# Shaping a minibinder for a DUF937 protein

The target is a DUF937 domain-containing protein from a Chloroflexia bacterium, possibly just one domain of it. The site is mostly helical, takes in both ends of the chain, and mixes nonpolar side chains with polar and charged ones.

Target sequence: MFDKIKDMLGGTSGGDLGDLSLGGFEKYLEGVTYPIGIDDLMGIIKSNGAPAQLQGVLQSVGAKGKHSFNNQDVLMDSMKGEVSSMM

The starting minibinder, 94 residues long: SRREREREIESLIRLLAIGIELFQILFPRSPFLKYLQRFARKFAGGDEDALESVEEYYRRVREEGGEVEEERIARKFLRIYERLRRLLEEEARA

Structure prediction before any mutation:
């Protein structure tokens, strides 16, 4: 039982679990210029290596009707709210 | 049934893992990350007081005024952990 837990928790992020990294989600936004539409944004974060879970959050934001983002603060608020909702 | 319980346990573990990963990405400067990381280590190691770390995380977020989304997420971590603990206790007695 706990061995499955170890595997799942240890595999959640290959480099980030014990490291309080500056620029968490921001590193996936390299190359973004605002305003940006969700399709262009998805392409950029995919090319920057965003984990599948993070891509899924952005897809869910779009499914709820948010298709463009005027600045990074709006994007981050949308992503944080969606994670809270999905849980 | 035992199979249903095992499937629910696996689902809740996955949800905790995903939630912690997303929290680290979205709240990288949160002062509360250390409580979630402590929880993850204790729970993965089979430590019986892992719940205390989640309860401490929730209490700290409420007392220190985290972002609204941090408080919502903390409450959900606690509920998921409480359900998971009960299922694990049932599995151990079976």
């Amino acid at each position: 039982m706990f061995d499955k837990i170890k595997d799942m928790l240890g595999g959640t992020s290959g480099g980030d679990l014990g490291d309080l990294s500056l620029g968490g989600f921001e590193k996936y936004l390299e190359g973004v210029t605002y305003p940006i539409g969700i399709d262009d944004l998805m392409g950029i974060i995919k090319s920057n290596g965003a984990p599948a879970q993070l891509q899924g959050v952005l897809q869910s934001v779009g499914a709820k009707g948010k298709h463009s983002f005027n600045n990074q603060d709006v994007l981050m608020d949308s992503m944080k709210g969606e994670v809270s909702s999905m849980m | 049934s035992r199979r249903e319980r095992e499937r629910e346990i696996e689902s809740l573990i996955r949800l905790l893992a995903i939630g912690i990963e997303l929290f680290q990405i979205l709240f990288p400067r949160s002062p509360f990350l250390k409580y979630l990381q402590r929880f993850a280590r204790k729970f993965a190691g089979g430590d019986e007081d892992a719940l205390e770390s989640v309860e401490e995380y929730y209490r700290r977020v409420r007392e220190e005024g985290g972002e609204v989304e941090e408080e919502r997420i903390a409450r959900k971590f606690l509920r998921i952990y409480e359900r998971l603990r009960r299922l694990l206790e049932e599995e151990a007695r079976a």

All structures and binding outcomes here are computational predictions, not measured results. Each candidate adds mutations to the incumbent, the best binder so far, and is compared with it.

## Helices 1 and 2 and their surroundings

What comes of G to N at position 19, R to N at 41 and G to Q at 45?

The candidate ranks higher and becomes the incumbent. Positions 19 and 41 end up without lasting target contacts, and 45 still only grazes target K6, so the contacts leave the gain unexplained.

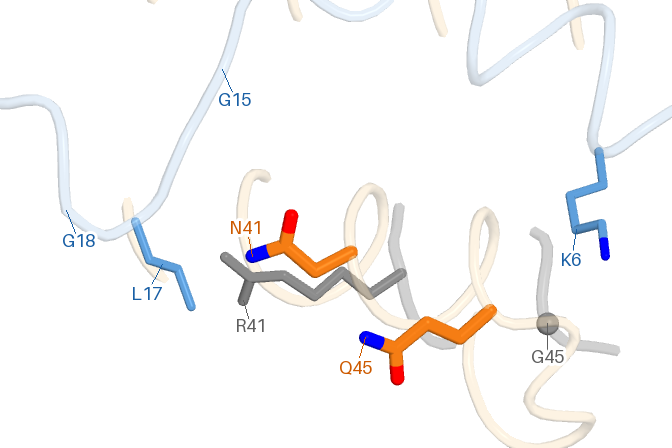
R to N at position 41 and G to Q at 45, old side chains gray and new orange, with target K6, G15, L17 and G18 in blue. Here and below, any dashes link polar atoms that lie close in one sampled model; the discussion ignores those that don't recur across predictions.

How do E to L at position 6, L to S at 22 and Q to I at 37 fare?

They score far below the incumbent, with no reliable placement on the target. Binder L22 had nestled against target Q53, L54, V57 and V83. Small, polar serine probably suits that largely nonpolar patch poorly, though the other mutations may contribute.

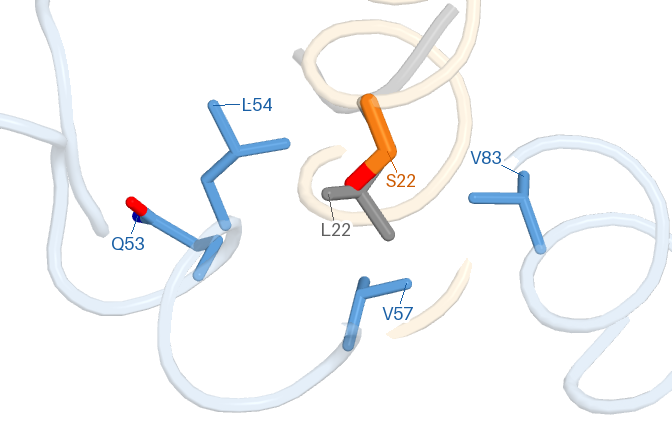
L to S at position 22, with target Q53, L54, V57 and V83.

What about R to K at position 38, Q to L at 45 and L to F at 88?

The ranking is about level, and the incumbent stays. Where binder L88 brushed target F2, phenylalanine lies against target M1, K4 and I5, but the added contact brings the combination no clear advantage.

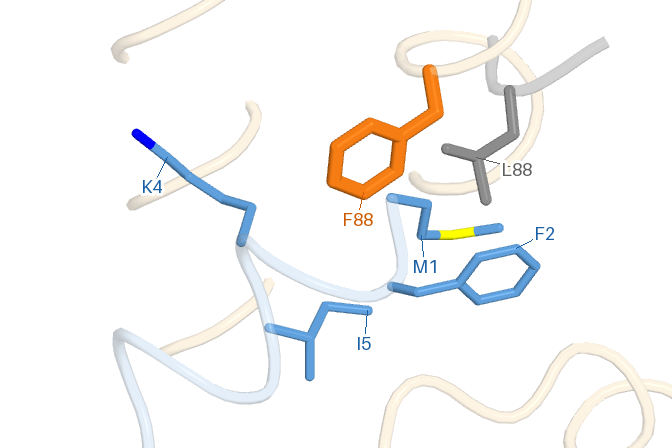
L to F at position 88, with target M1, F2, K4 and I5.

Where do L to A at position 22, R to M at 29 and I to V at 73 land?

They rank much lower, and the complex is uncertain. Alanine shortens the side chain that reached target L54, V57 and V83, while valine trims the one beside target S84. Lost nonpolar packing is a plausible cause.

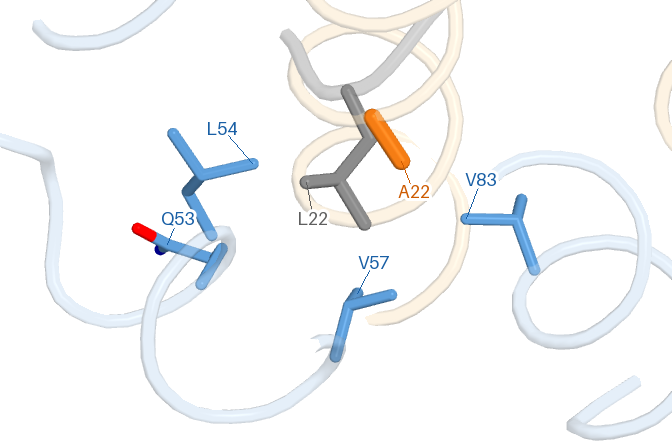
L to A at position 22, with target Q53, L54, V57 and V83.

What follows from E to S at position 21, I to S at 25 and F to V at 43?

The set is predicted to diminish binding and yields no dependable pose. Binder I25 had rested against target F25, P51 and L54, and binder F43 against target I5, K6 and L9. All three side chains shrink together, so none can be singled out.

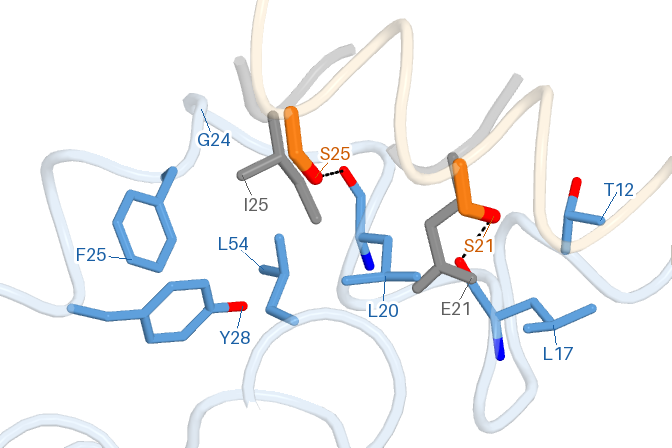
I to S at position 25 and E to S at 21, with target residues including L20, F25 and L54.

What does I to K at position 18 do alone?

It scores below the incumbent, leaving the binder's placement unclear. Isoleucine had leaned on target Q53. Lysine presumably brings a charge into a partly buried spot, where shedding water is costly.

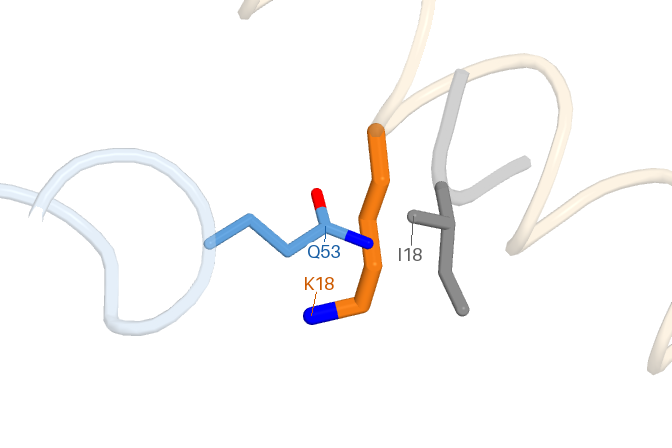
I to K at position 18, with target Q53.

How about E to K at position 10, E to K at 21 and F to N at 27?

This candidate ranks far lower, without a trustworthy pose. Binder E10 had touched target M8, and binder F27 target K80. Two charge reversals may upset the electrostatics, while asparagine removes an aromatic surface.

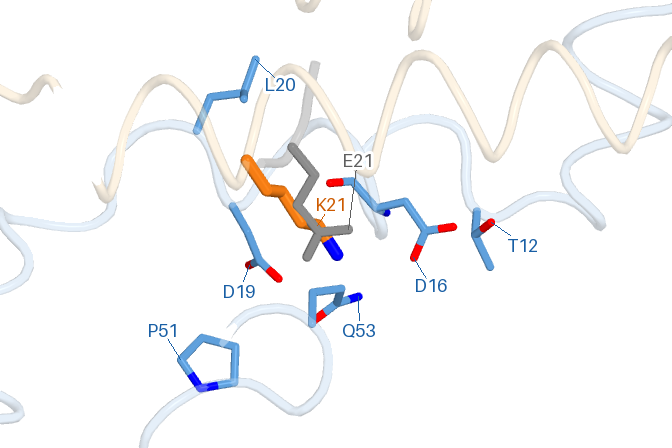
E to K at position 21, with target residues including D16, D19, P51 and Q53.

## Helix 2 and the target's first helix

What happens with K to F at position 34, A to S at 40 and F to Q at 43?

Binding is predicted to diminish, and no clear arrangement emerges. Of the three, only binder F43 had steady contacts, with target I5, K6 and L9. Polar glutamine may be a poor partner for that hydrocarbon surface.

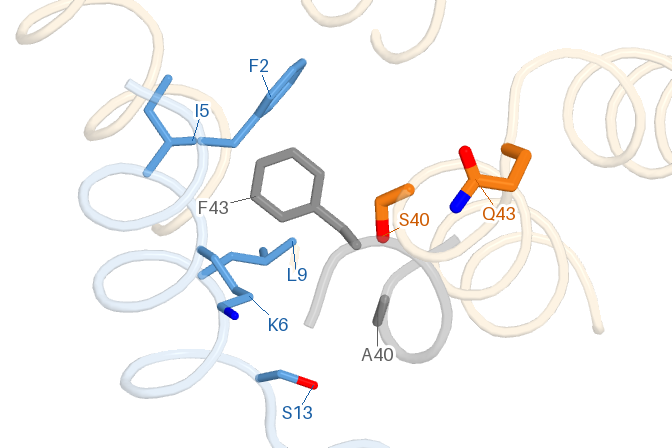
F to Q at position 43 and A to S at 40, laid onto the earlier pose, with target residues including I5, K6 and L9.

And F to V at position 43 by itself?

It roughly ties with the incumbent and is not kept. Valine still reaches target I5 and L9, though not K6, so a smaller nonpolar group seems sufficient. The earlier loss involving this mutation therefore points toward the serines at binder positions 21 and 25, or the combination.

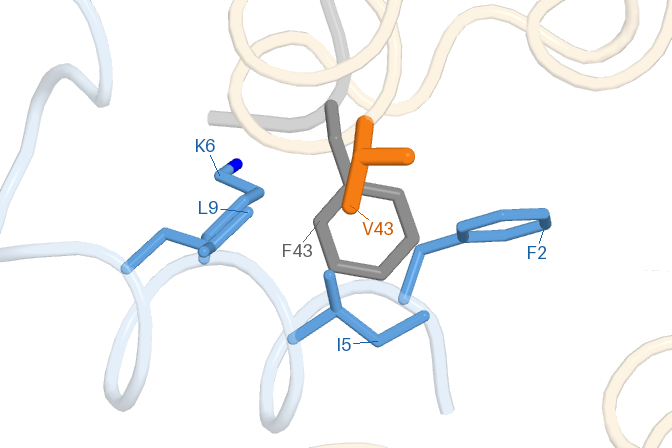
F to V at position 43, with target F2, I5, K6 and L9.

How do E to F at position 6, F to E at 43 and I to A at 73 compare?

They rank lower and cannot be placed with confidence. Glutamate would put a charge against target I5 and L9, and alanine offers target S84 less surface. Either could contribute.

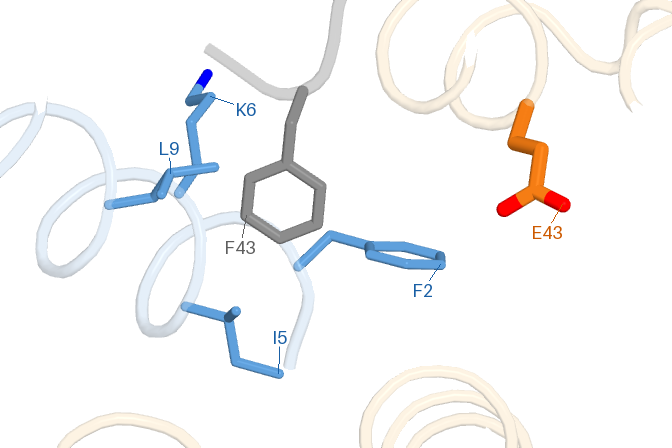
F to E at position 43, laid onto the earlier pose, with target F2, I5, K6 and L9.

## Helix 1 and the loop after it

What results from L to Y at position 15, L to M at 22 and R to Y at 72?

The candidate scores below the incumbent, its pose unresolved. Flexible methionine may fit target L54, V57 and V83 less well than branched leucine, but tyrosines at positions that bordered target M87 and S84 could also interfere.

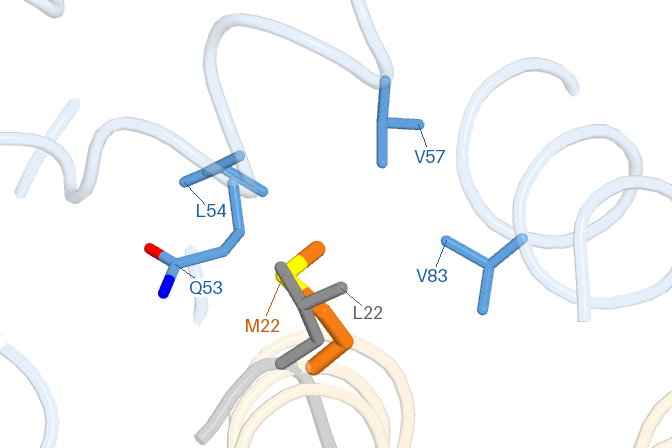
L to M at position 22, with target Q53, L54, V57 and V83.

What about N to H at position 19, P to S at 28 and F to H at 32?

These are predicted to boost binding, and all three carry forward. Binder H19 meets target M87, which asparagine did not, while position 28 loosens from target G24 and 32 stays out of contact. The binder also shifts, bringing its I13 against target K4 and M8, so credit cannot go to one mutation.

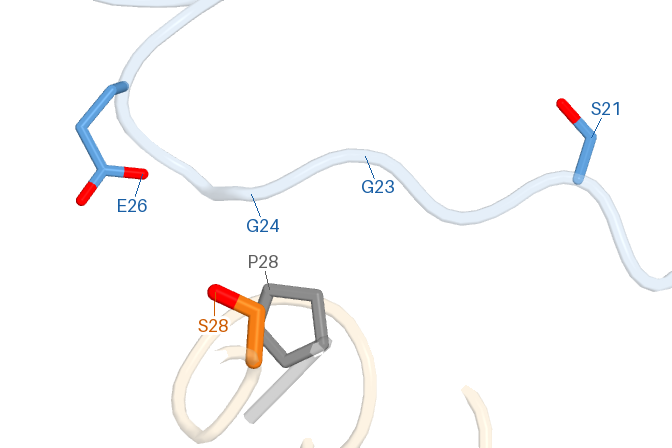
P to S at position 28, with target S21, G23, G24 and E26.

## Around the target's N-terminus

How do Q to F at position 37, L to V at 84 and L to P at 88 fare?

They rank far lower. In a shifted pose, binder F37 gains target L17 and L20, but position 84 loses target I5, and 88 trades target F2, K4 and I5 for M1. Proline may also distort helix 4.

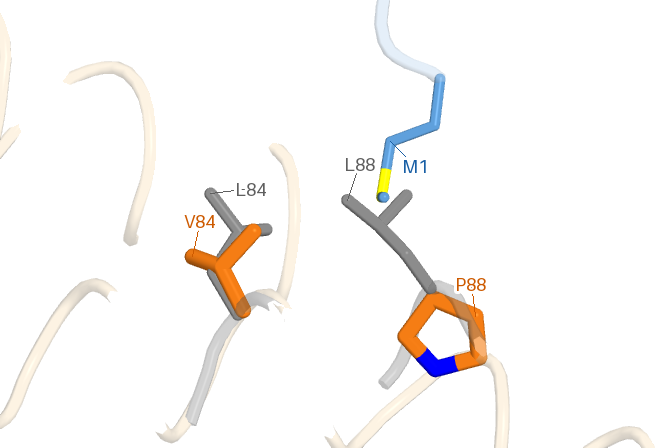
L to P at position 88 and L to V at 84, the old binder laid onto the new pose, with target M1.

Where do R to N at position 29, K to N at 76 and L to Y at 88 land?

They score about even, so the incumbent remains. Position 29 loses its salt bridge to target E26, 76 loses its hydrogen bond to the backbone of target M87, and tyrosine covers target M1 and F2. Those polar links appear dispensable in this combination.

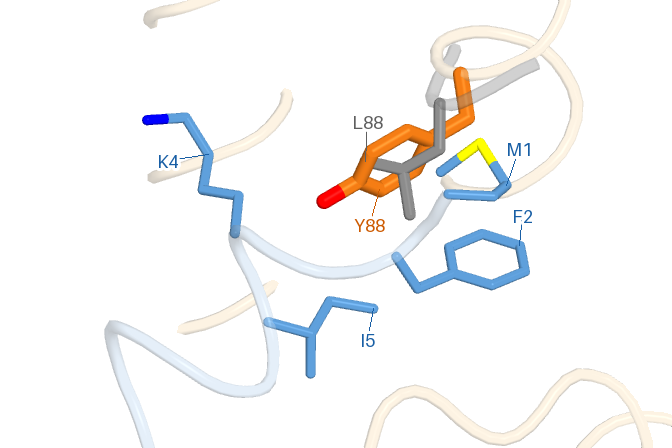
L to Y at position 88, with target M1, F2, K4 and I5.

What comes of E to L at position 10, R to W at 85 and E to F at 89?

The trio ranks lower. Leucine keeps target M8 but gives up the salt bridge to target K4, and neither aromatic residue retains its predecessor's contact with target F2. Here the added nonpolar bulk finds no new partner.

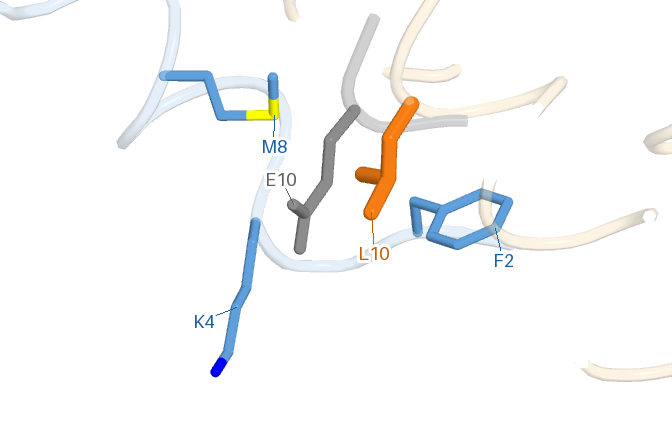
E to L at position 10, with target F2, K4 and M8.

What does E to P at position 10 do alone?

It scores far below the incumbent. Proline keeps target M8 and loses K4. Binder R14 and A17 also part from target M8 and L9, and binder G46 loses its backbone hydrogen bond to target F2. This wider loosening may account for the drop.

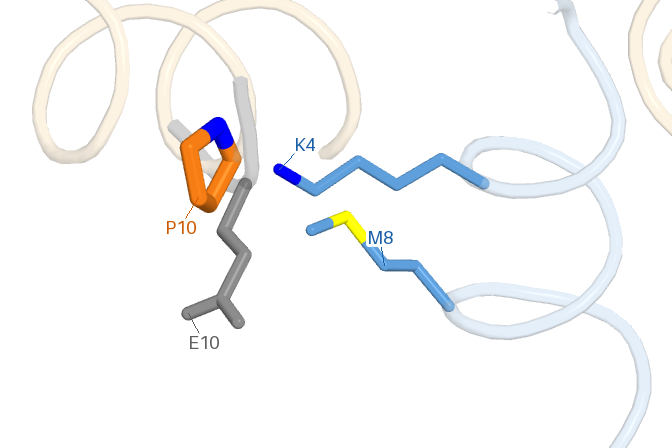
E to P at position 10, with target K4 and M8.

And E to P at position 10 with Q to S at 45 and S to A at 53?

This candidate ranks higher and takes over as incumbent. Proline again touches only target M8, but binder E91 now forms a salt bridge with target K4, perhaps compensating. Binder S45 merely skims target K6 and binder A53 has no lasting contact, so how they reverse the outcome is unclear.

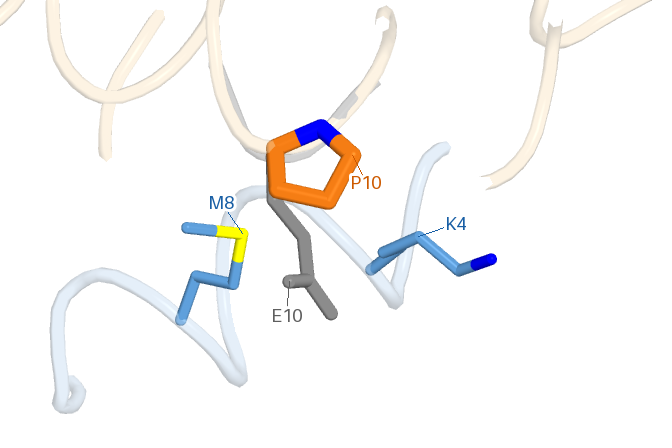
E to P at position 10, with target K4 and M8.

## Along helix 2

What happens with L to V at position 36?

It is predicted to boost binding and is kept. Neither side chain steadily touches the target, and binder F23 loses contact with target V83 and M87. The contacts do not explain the gain, which might arise within the binder's own fold.

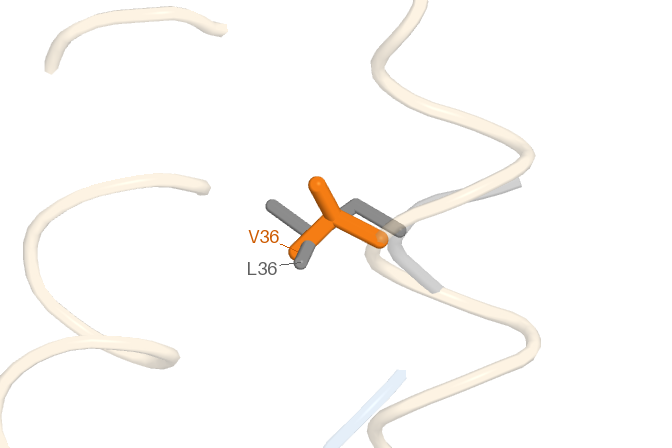
L to V at position 36, with no target residue near enough to draw.

How do Q to T at position 37, N to Y at 41 and A to Y at 44 compare?

They rank lower. In the incumbent, binder Q37 and N41 hydrogen-bond to the backbone of target G18, and Q37 also to target S21. These bonds vanish, and the new contacts of binder Y44 with target L9, T12 and S13 apparently do not compensate.

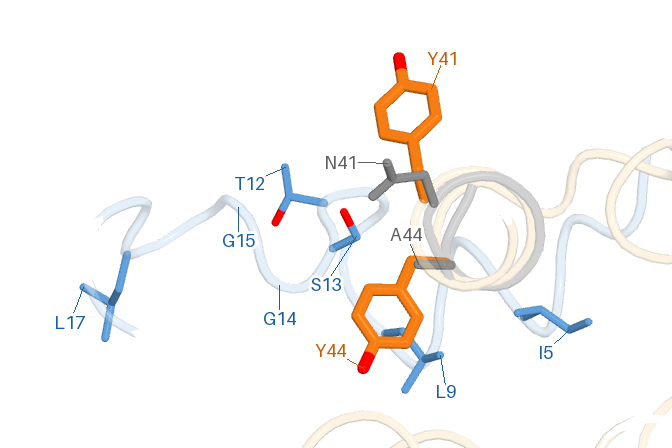
A to Y at position 44 and N to Y at 41, with target residues including L9, T12, S13 and L17.

## The whole interface

The best design is the incumbent formed by L to V at position 36. It ranks far higher than the start, has a confidently predicted interface, and carries the new residues P10, H19, S28, H32, V36, N41, S45 and A53.

Its sequence: SRREREREIPSLIRLLAIHIELFQILFSRSPHLKYVQRFANKFASGDEDALEAVEEYYRRVREEGGEVEEERIARKFLRIYERLRRLLEEEARA

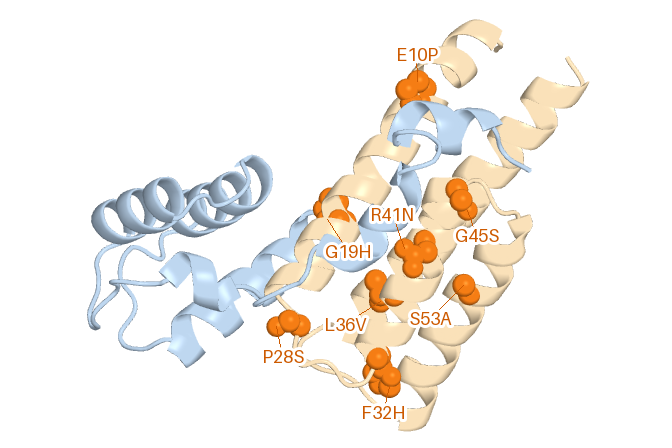
The final complex, target pale blue and binder pale orange, with side chains that differ from the start as orange spheres.

The predictions favor a nonpolar center on binder helix 1: leucine at 22 against target L54, V57 and V83, isoleucine at 25 and leucine at 26 against target F25 and L54, and isoleucine rather than lysine at 18. Near the target's N-terminus, they accept phenylalanine or valine at binder position 43 and leucine or an aromatic residue at 88.

Around that center, the favored design pairs binder H19 with target M87, offers amides at 24, 37 and 41 to the backbone of target L17 and G18, and gives target K4 a glutamate partner.

The predictions disfavor shrinking binder positions 22 or 25, polar or charged groups at 43, proline at 88, and tyrosines at 41 and 44, though these lessons come from grouped mutations. Context matters too: proline at 10 is disfavored alone, yet favored alongside binder S45 and A53.